# Mutating a minibinder against DNA gyrase subunit A

The target was DNA gyrase subunit A from Nocardioides sp. 616.

Target sequence, possibly a single domain of the protein: MRDRDSEISASAQLQLARDELLVVEAVEAAASNAHGVLDVLLTSSDAESAVEALQEQFGLTQIQAHVVMDMQFRRVTQIERRKFRERCEALIERIRDIEAQTHRS

Starting minibinder sequence: MSREEKKEQVTEYYRDHLMAFLRGEEEGDFSMKDVFGDPEQREKIAERTAARLLKEKGYNSFEEFAEAIVEEEEQ

Predicted complex (target, then binder):
């Protein structure tokens, strides 16, 4: 059996899925609370201060705050927010599947 | 498979998939390409985001990260 090709490290698969989730969660959170994000930006003196404020006020990591800062404003519409939530749910399921596979291995 | 071959495999897997995700090269309804804007900006943002992810984990390269994964699994 060629399980060797599927033997890509479960740890690597898990880290990848978690990193993707980290990024998409930031986008989803920002899109779901765009008023709060905009308020932070409008009250911050510069981009560095905004990154720090996003971390503090939204509980985001530094990476996530940067993702939010790089986000196109057009992505906060209802359709886009739904897509972000669906992707988060899919990644959460993938992580659970990988973790279950690791325990059975 | 040698340790070096395992490291290379992990490096290629994580790097290629993460960069495809950040560049918005995935198929399907969701894609990061619509999040980060035009192609030139997407590439720069993808590179910086990947570097930040690696740095948060304590690594300066995909290869260092992959080495740590291989070491951990050999325990």
């Amino acid at each position: 059996m060629r399980d060797r090709d599927s033997e890509i490290s479960a740890s690597a698969q898990l880290q990848l899925a978690r990193d993707e989730l980290l990024v998409v969660e930031a986008v989803e959170a920002a899109a779901s609370n765009a008023h709060g994000v905009l308020d932070v930006l409008l009250t911050s003196s510069d981009a560095e201060s905004a990154v720090e404020a996003l971390q503090e006020q939204f509980g985001l990591t530094q990476i996530q705050a940067h993702v939010v800062m790089d986000m196109q404003f057009r992505r906060v519409t209802q359709i886009e927010r739904r897509k972000f939530r669906e992707r988060c749910e899919a990644l959460i399921e993938r992580i659970r599947d990988i973790e279950a596979q690791t325990h059975r291995s | 498979m040698s340790r070096e071959e395992k490291k290379e495999q992990v490096t290629e897997y994580y790097r290629d998939h993460l960069m495809a995700f950040l560049r918005g090269e995935e198929e399907g309804d969701f894609s990061m390409k619509d999040v980060f804007g035009d192609p030139e900006q997407r590439e720069k943002i993808a590179e910086r985001t990947a570097a930040r992810l690696l740095k948060e984990k304590g690594y300066n390269s995909f290869e260092e990260f992959a080495e740590a994964i291989v070491e951990e699994e050999e325990q």

Every structure and binding effect described here was computed, not measured.

Trial 1. The binder was mutated from N to D at position 60, and the variant seemed, in the prediction, to bind more strongly than the starting sequence. This loop residue had no lasting contact with the target in either form. Elsewhere, binder F30 picked up target K83, while binder M32 let go of target V23. These shifts did not clearly explain the gain. The variant became the parent sequence, on which the next mutations were made.

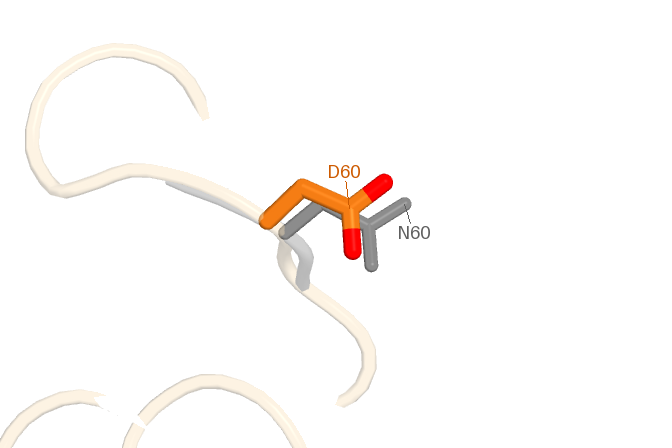
N to D at position 60, with the old side chain in gray and the new in orange; target residues, blue in the close-ups, are too distant to appear here. Throughout, dashed lines are the polar contacts of just the one model drawn; a bond that most other predictions lack is treated as absent in the text.

Trial 2. For Y to K at position 14 with V to S at position 35, predicted binding was much lower. In the binder's first helix, Y14 had touched target L16 and hydrogen-bonded to target D19; lysine offered only a salt bridge to D19. In the loop after that helix, V35 had rested against target V27 and F84 and made a backbone hydrogen bond with target Q72. Serine kept none of this, and neighbouring binder F36 lost target V67 and D70. Lost hydrophobic contact was a likely cause, though either mutation could have been responsible. Both were discarded.

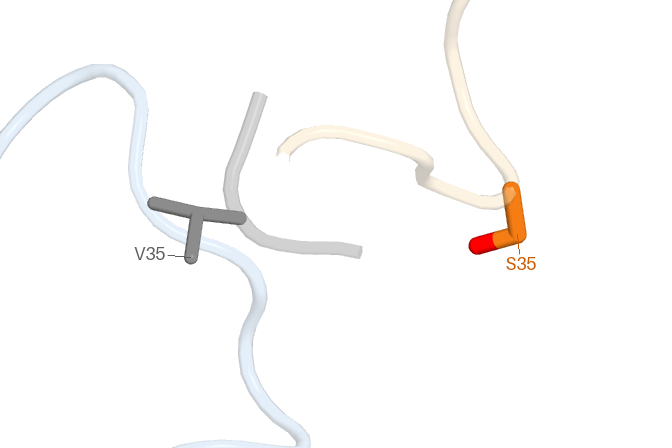
V to S at position 35, with the old binder overlaid on the new pose and no target residue near enough to draw.

Trial 3. With F to H at position 21, affinity was expected to decrease sharply. From the first helix, F21 had lain against target E20, V23 and V24, whereas histidine reached only E20. The smaller, more polar ring was probably a poor partner for the hydrophobic valines. The parent sequence kept its phenylalanine.

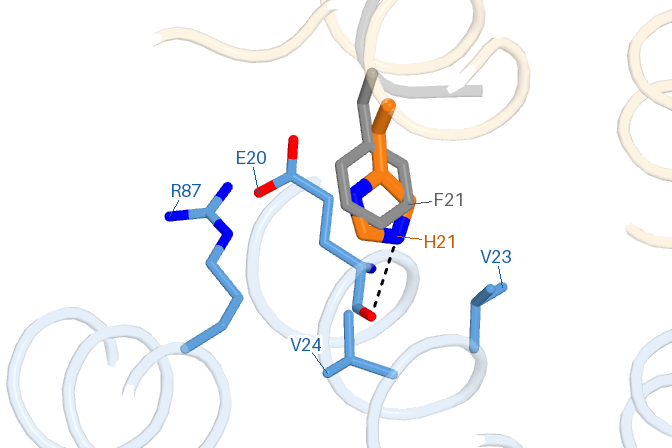
F to H at position 21, beside target E20, V23, V24 and R87.

Trial 4. As far as predicted binding went, I to V at position 45 with T to I at position 49 was neutral. Both sat in the binder's second helix. Valine preserved the contact with target D70, and isoleucine settled against target V67, which threonine had only grazed. The closer hydrophobic contact brought the pair no clear advantage, and neither mutation was kept.

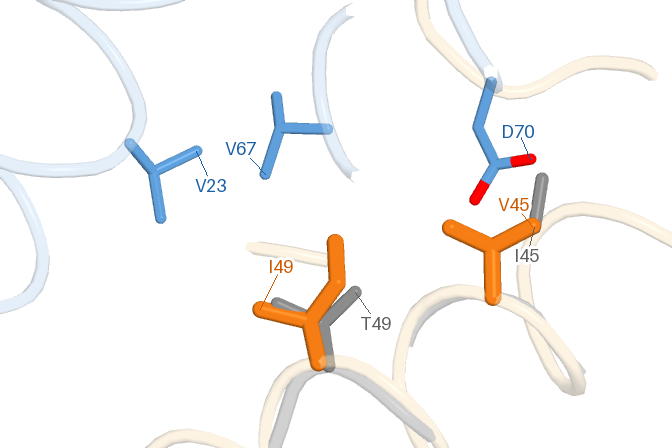
I to V at position 45 and T to I at position 49, with target V23, V67 and D70.

Trial 5. In the variant with F to L at position 21 and E to L at position 56, the modelled interaction was strongly disfavoured. Binder L21 still met target E20, V23 and V24, and L56, in the second helix, still met target I63, so those contacts did not explain the drop. However, binder Q9 and L18 lost target I8 and L16, respectively. Leucine may have seated the first helix differently from a flat aromatic ring, but position 56 could also have contributed. The pair was dropped.

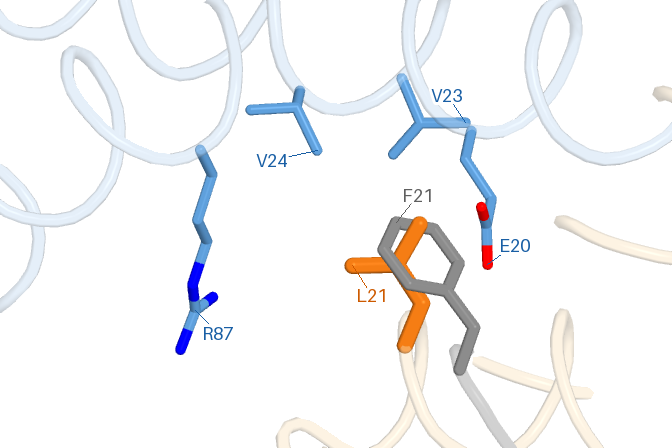
F to L at position 21, with target E20, V23, V24 and R87.

Trial 6. The variant with D to G at position 34 and R to A at position 42 appeared, by computation, to bind more strongly than the parent sequence. Loop position 34 only brushed target Q72 and R75 before and after, and position 42, in the second helix, had no stable partner either way. Elsewhere, binder F36 gained target M71 and binder R52 gained target I63, while binder F30 lost target V24 and binder I69 moved from target S11 to A12. Glycine's flexibility might have helped the loop settle, although neither mutation was tested alone. Both joined D60 in the parent sequence.

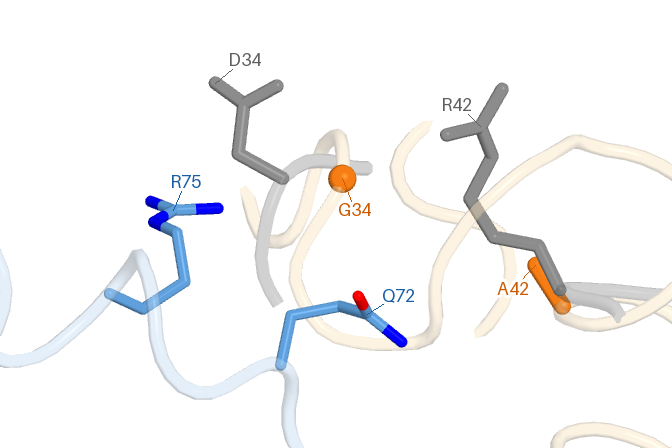
D to G at position 34 and R to A at position 42, with target Q72 and R75.

Trial 7. For D to W at position 29, computed binding held steady. The loop aspartate had made no lasting contact, while tryptophan spread across target R82, K83 and E86. Meanwhile, binder F30 lost target K83. Covering charged, flexible side chains often yields less than burying hydrophobic ones, which may be why the large ring added little. It was not retained.

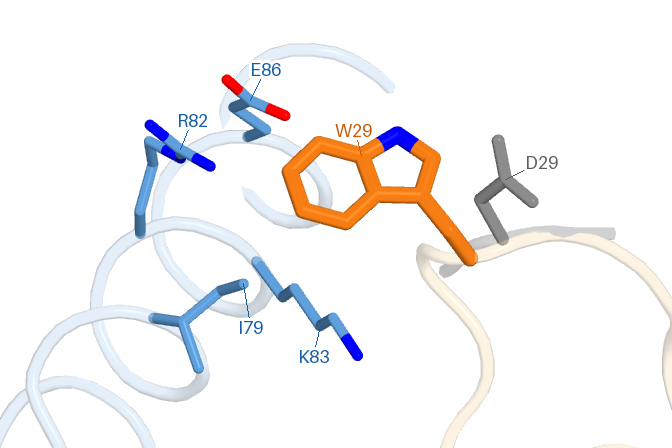
D to W at position 29, near target I79, R82, K83 and E86.

Trial 8. With I to T at position 45, affinity was predicted to stay put. Threonine touched target D70, as isoleucine and valine had. This second-helix site apparently did not need a large hydrophobic side chain, which made sense opposite an acidic residue. The parent sequence was unchanged.

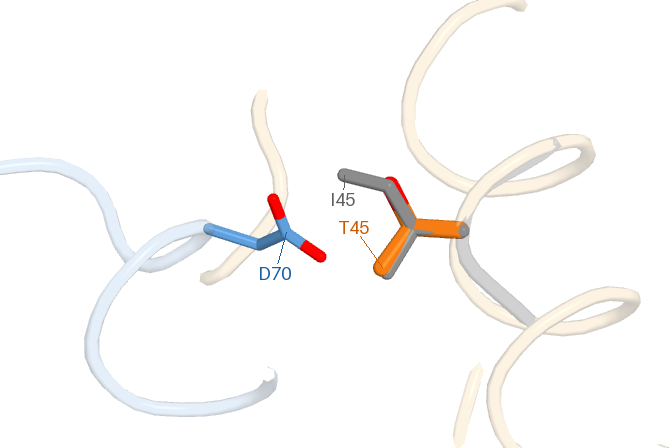
I to T at position 45, next to target D70.

Trial 9. In terms of modelled binding, E to R at position 8 was neutral. Neither side chain engaged the target from this spot in the first helix, which was probably why even a charge reversal mattered so little. The glutamate stayed.

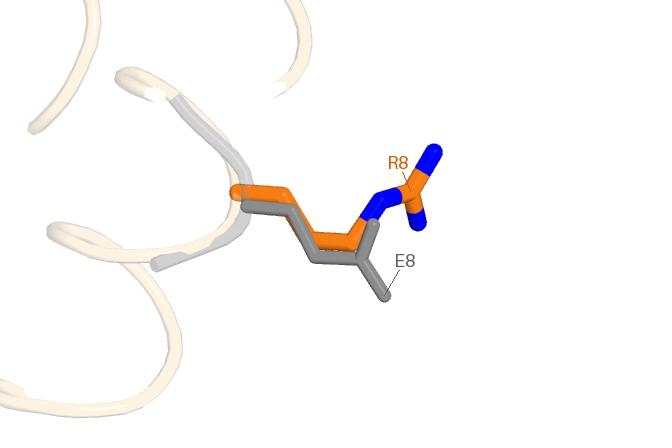
E to R at position 8, with no target residue within drawing range.

Trial 10. With Y to I at position 13 and F to R at position 65, the predicted interaction was heavily disfavoured. In the first helix, Y13 had spanned target D5, I8, A12, Q13 and L16, but isoleucine reached only I8. In the third helix, arginine kept F65's contact with target Q15, adding a hydrogen bond to it and a salt bridge to target D19. Binder L18 also lost target L16. The new polar bonds evidently could not offset the costs, which could not be assigned to either mutation. Neither was carried forward.

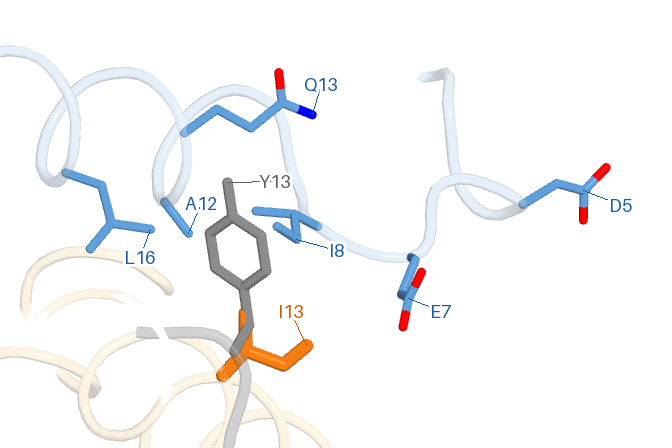
Y to I at position 13, among target D5, E7, I8, A12, Q13 and L16.

Trial 11. The variant with Y to L at position 13 and L to P at position 18 seemed, in the model, to bind far less strongly than the parent sequence. Of the tyrosine's partners, L13 kept only target L16. Proline touched that same residue, as L18 had, but binder F21 lost target V24. Proline lacks the backbone NH that helps hold a helix together, so distortion of the first helix was plausible, alongside the reduced coverage at position 13. Both mutations were set aside.

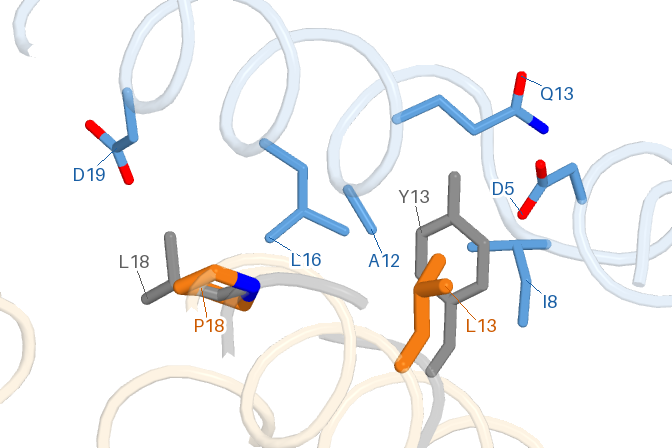
Y to L at position 13 and L to P at position 18, with target D5, I8, A12, Q13, L16 and D19.

Trial 12. For E to A at position 73, predicted binding was steady. Near the end of the third helix, E73 had hydrogen-bonded to target S9. Alanine instead touched target I8 and formed a backbone hydrogen bond with target R4. Binder K6 gained target D5 and I8, while binder Q9 and Y13 lost I8. This region seemed able to trade one set of contacts for another. The parent sequence kept E73.

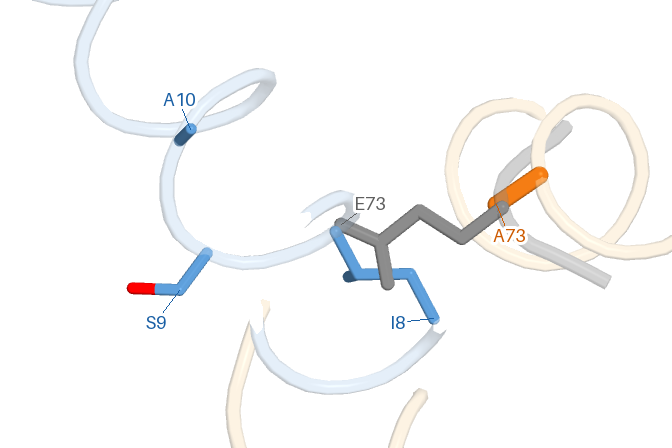
E to A at position 73, near target I8, S9 and A10.

Trial 13. Given V to D at position 35, affinity was expected to decrease. In the parent sequence, this loop valine nestled among target M71, R75 and F84 and bonded to the backbone of target Q72. Aspartate merely skimmed target Q72 and R74, and binder F36 lost target V67, D70 and M71. As with serine earlier, a polar residue here appeared to loosen its neighbour too, presumably because it preferred water to a largely hydrophobic site. Valine was retained.

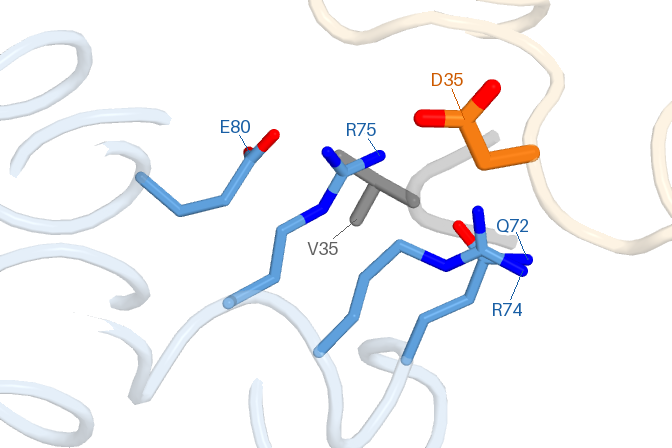
V to D at position 35, with the old binder overlaid on the new pose and target Q72, R74, R75 and E80 drawn.

Trial 14. As far as computed binding went, F to N at position 21 was highly detrimental. Like histidine, asparagine held on to target E20 but lost V23 and V24. The salt bridge from binder E26 to target R87 also disappeared. This single mutation strengthened the inference that the target's valines needed a broad nonpolar face. It was rejected.

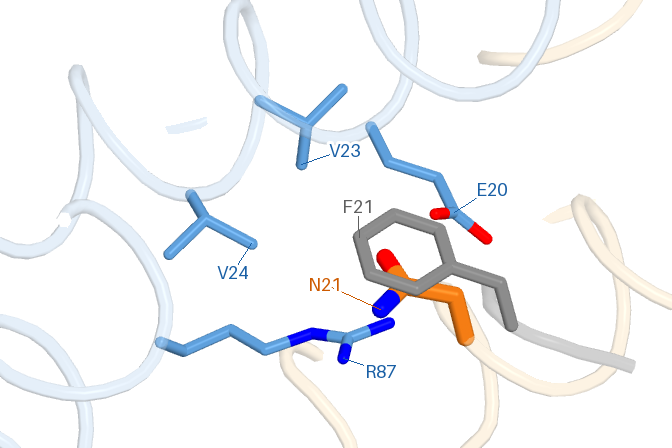
F to N at position 21, beside target E20, V23, V24 and R87.

Trial 15. Under the combination of Y to H at position 14 and I to Y at position 69, the modelled interaction was strongly disfavoured. Histidine kept the hydrogen bond to target D19 but lost target L16. In the third helix, Y69 exchanged target A12 for I8 and S11, hydrogen-bonding to the I8 backbone, and binder E73 lost its bond to target S9. Both replacements of Y14 had thus kept D19 and lost L16, hinting that the tyrosine ring mattered, though each came with another mutation. The parent sequence stood.

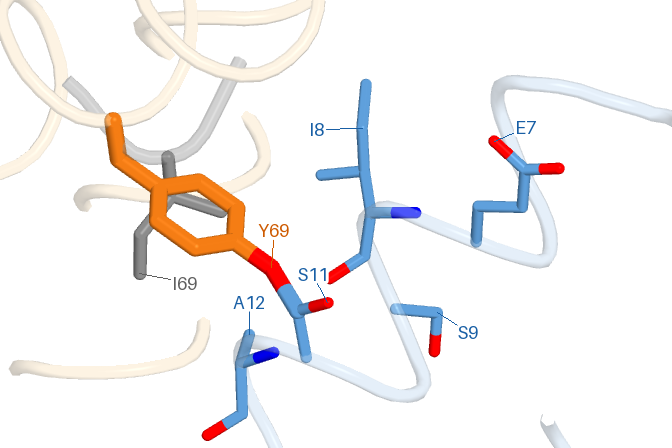
I to Y at position 69, with target E7, I8, S9, S11 and A12.

Trial 16. The variant with F to H at position 36 seemed, in the prediction, to bind less strongly than the parent sequence. The loop phenylalanine had covered target V67, D70 and M71, while histidine found no stable partner. Binder V35 also lost target M71, and binder K33 lost its backbone hydrogen bond to target R75. Binder positions 35 and 36 appeared to act as a joint hydrophobic anchor. F36 was kept.

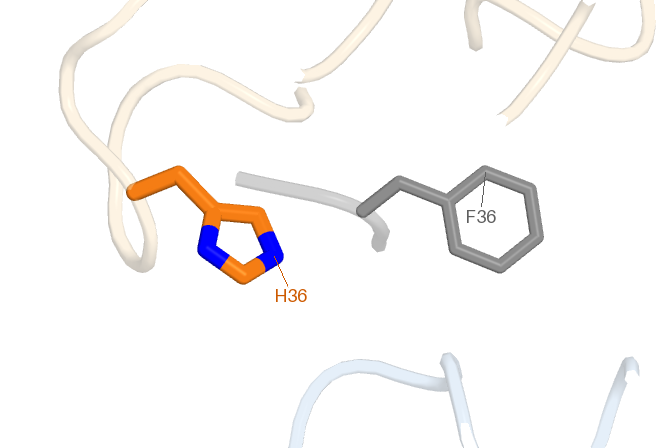
F to H at position 36, with the old binder overlaid on the new pose and no target residue close enough to show.

Trial 17. For Y to T at position 13 with F to I at position 65, modelled binding was about level. Threonine reached only target I8, and isoleucine scarcely met target Q15. New contacts from binder Y14 to target Q15 and from binder F30 to target V24 may have compensated. Y13's wide reach was therefore dispensable in this setting, which cast suspicion on R65 and P18 in the earlier pairs without proving either responsible. The mutations were not adopted.

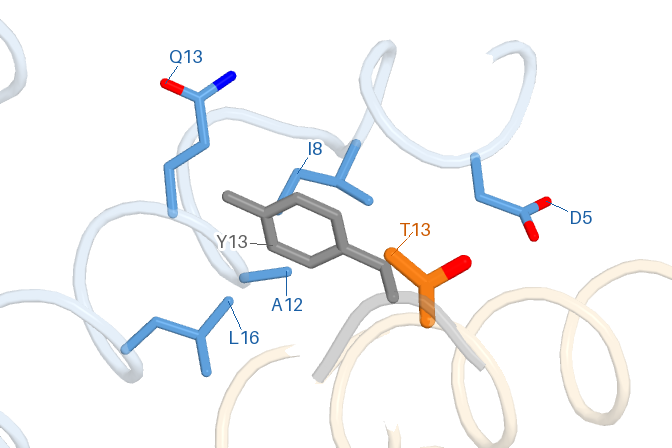
Y to T at position 13, with target D5, I8, A12, Q13 and L16.

Trial 18. With E to Q at position 73, the predicted interaction was essentially unaffected. Glutamine left target S9 for E7 and I8, hydrogen-bonding to the E7 backbone. As with alanine, the bond to S9 looked replaceable, and the parent sequence stayed as it was.

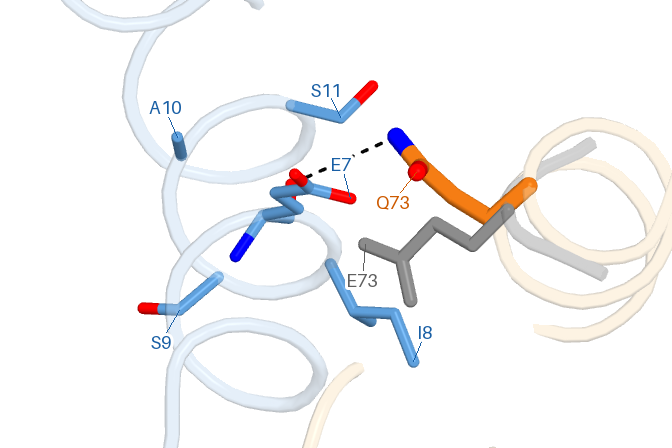
E to Q at position 73, near target E7, I8, S9, A10 and S11.

The best design overall came from trial 6 and carried D to G at position 34, R to A at position 42 and N to D at position 60. It was predicted to bind far better than the starting sequence, with a confidently modelled interface.

Final sequence: MSREEKKEQVTEYYRDHLMAFLRGEEEGDFSMKGVFGDPEQAEKIAERTAARLLKEKGYDSFEEFAEAIVEEEEQ

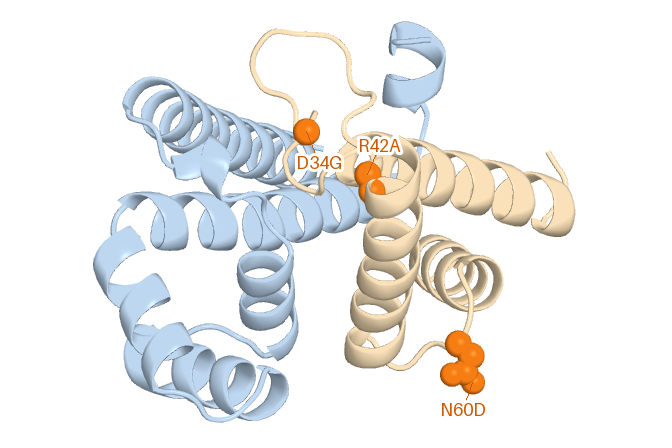
The whole final complex, with the target in pale blue, the binder in pale orange and the side chains that differ from the start as orange spheres.

For this target, the predictions favoured hydrophobic anchors in the binder's first helix and the following loop. The best-supported were a nonpolar aromatic ring at position 21 against target V23 and V24, valine at 35 near target M71 and F84, and phenylalanine at 36 over target V67, D70 and M71. With less certainty, they favoured tyrosine at 14, which both touched target L16 and hydrogen-bonded to target D19. They also favoured D60 and the G34 and A42 pair, all with little or no direct contact. Binder positions 8, 29, 45, 49 and 73 tolerated the changes tried, as did 13 and 65 in one pairing, and extra contacts alone did not ensure better predicted binding. The clearest things to avoid were polar residues at 21 and 36 and a negative charge at 35. Paired mutations also suggested caution with serine at 35, leucine at 21, proline at 18, arginine at 65 and tyrosine at 69.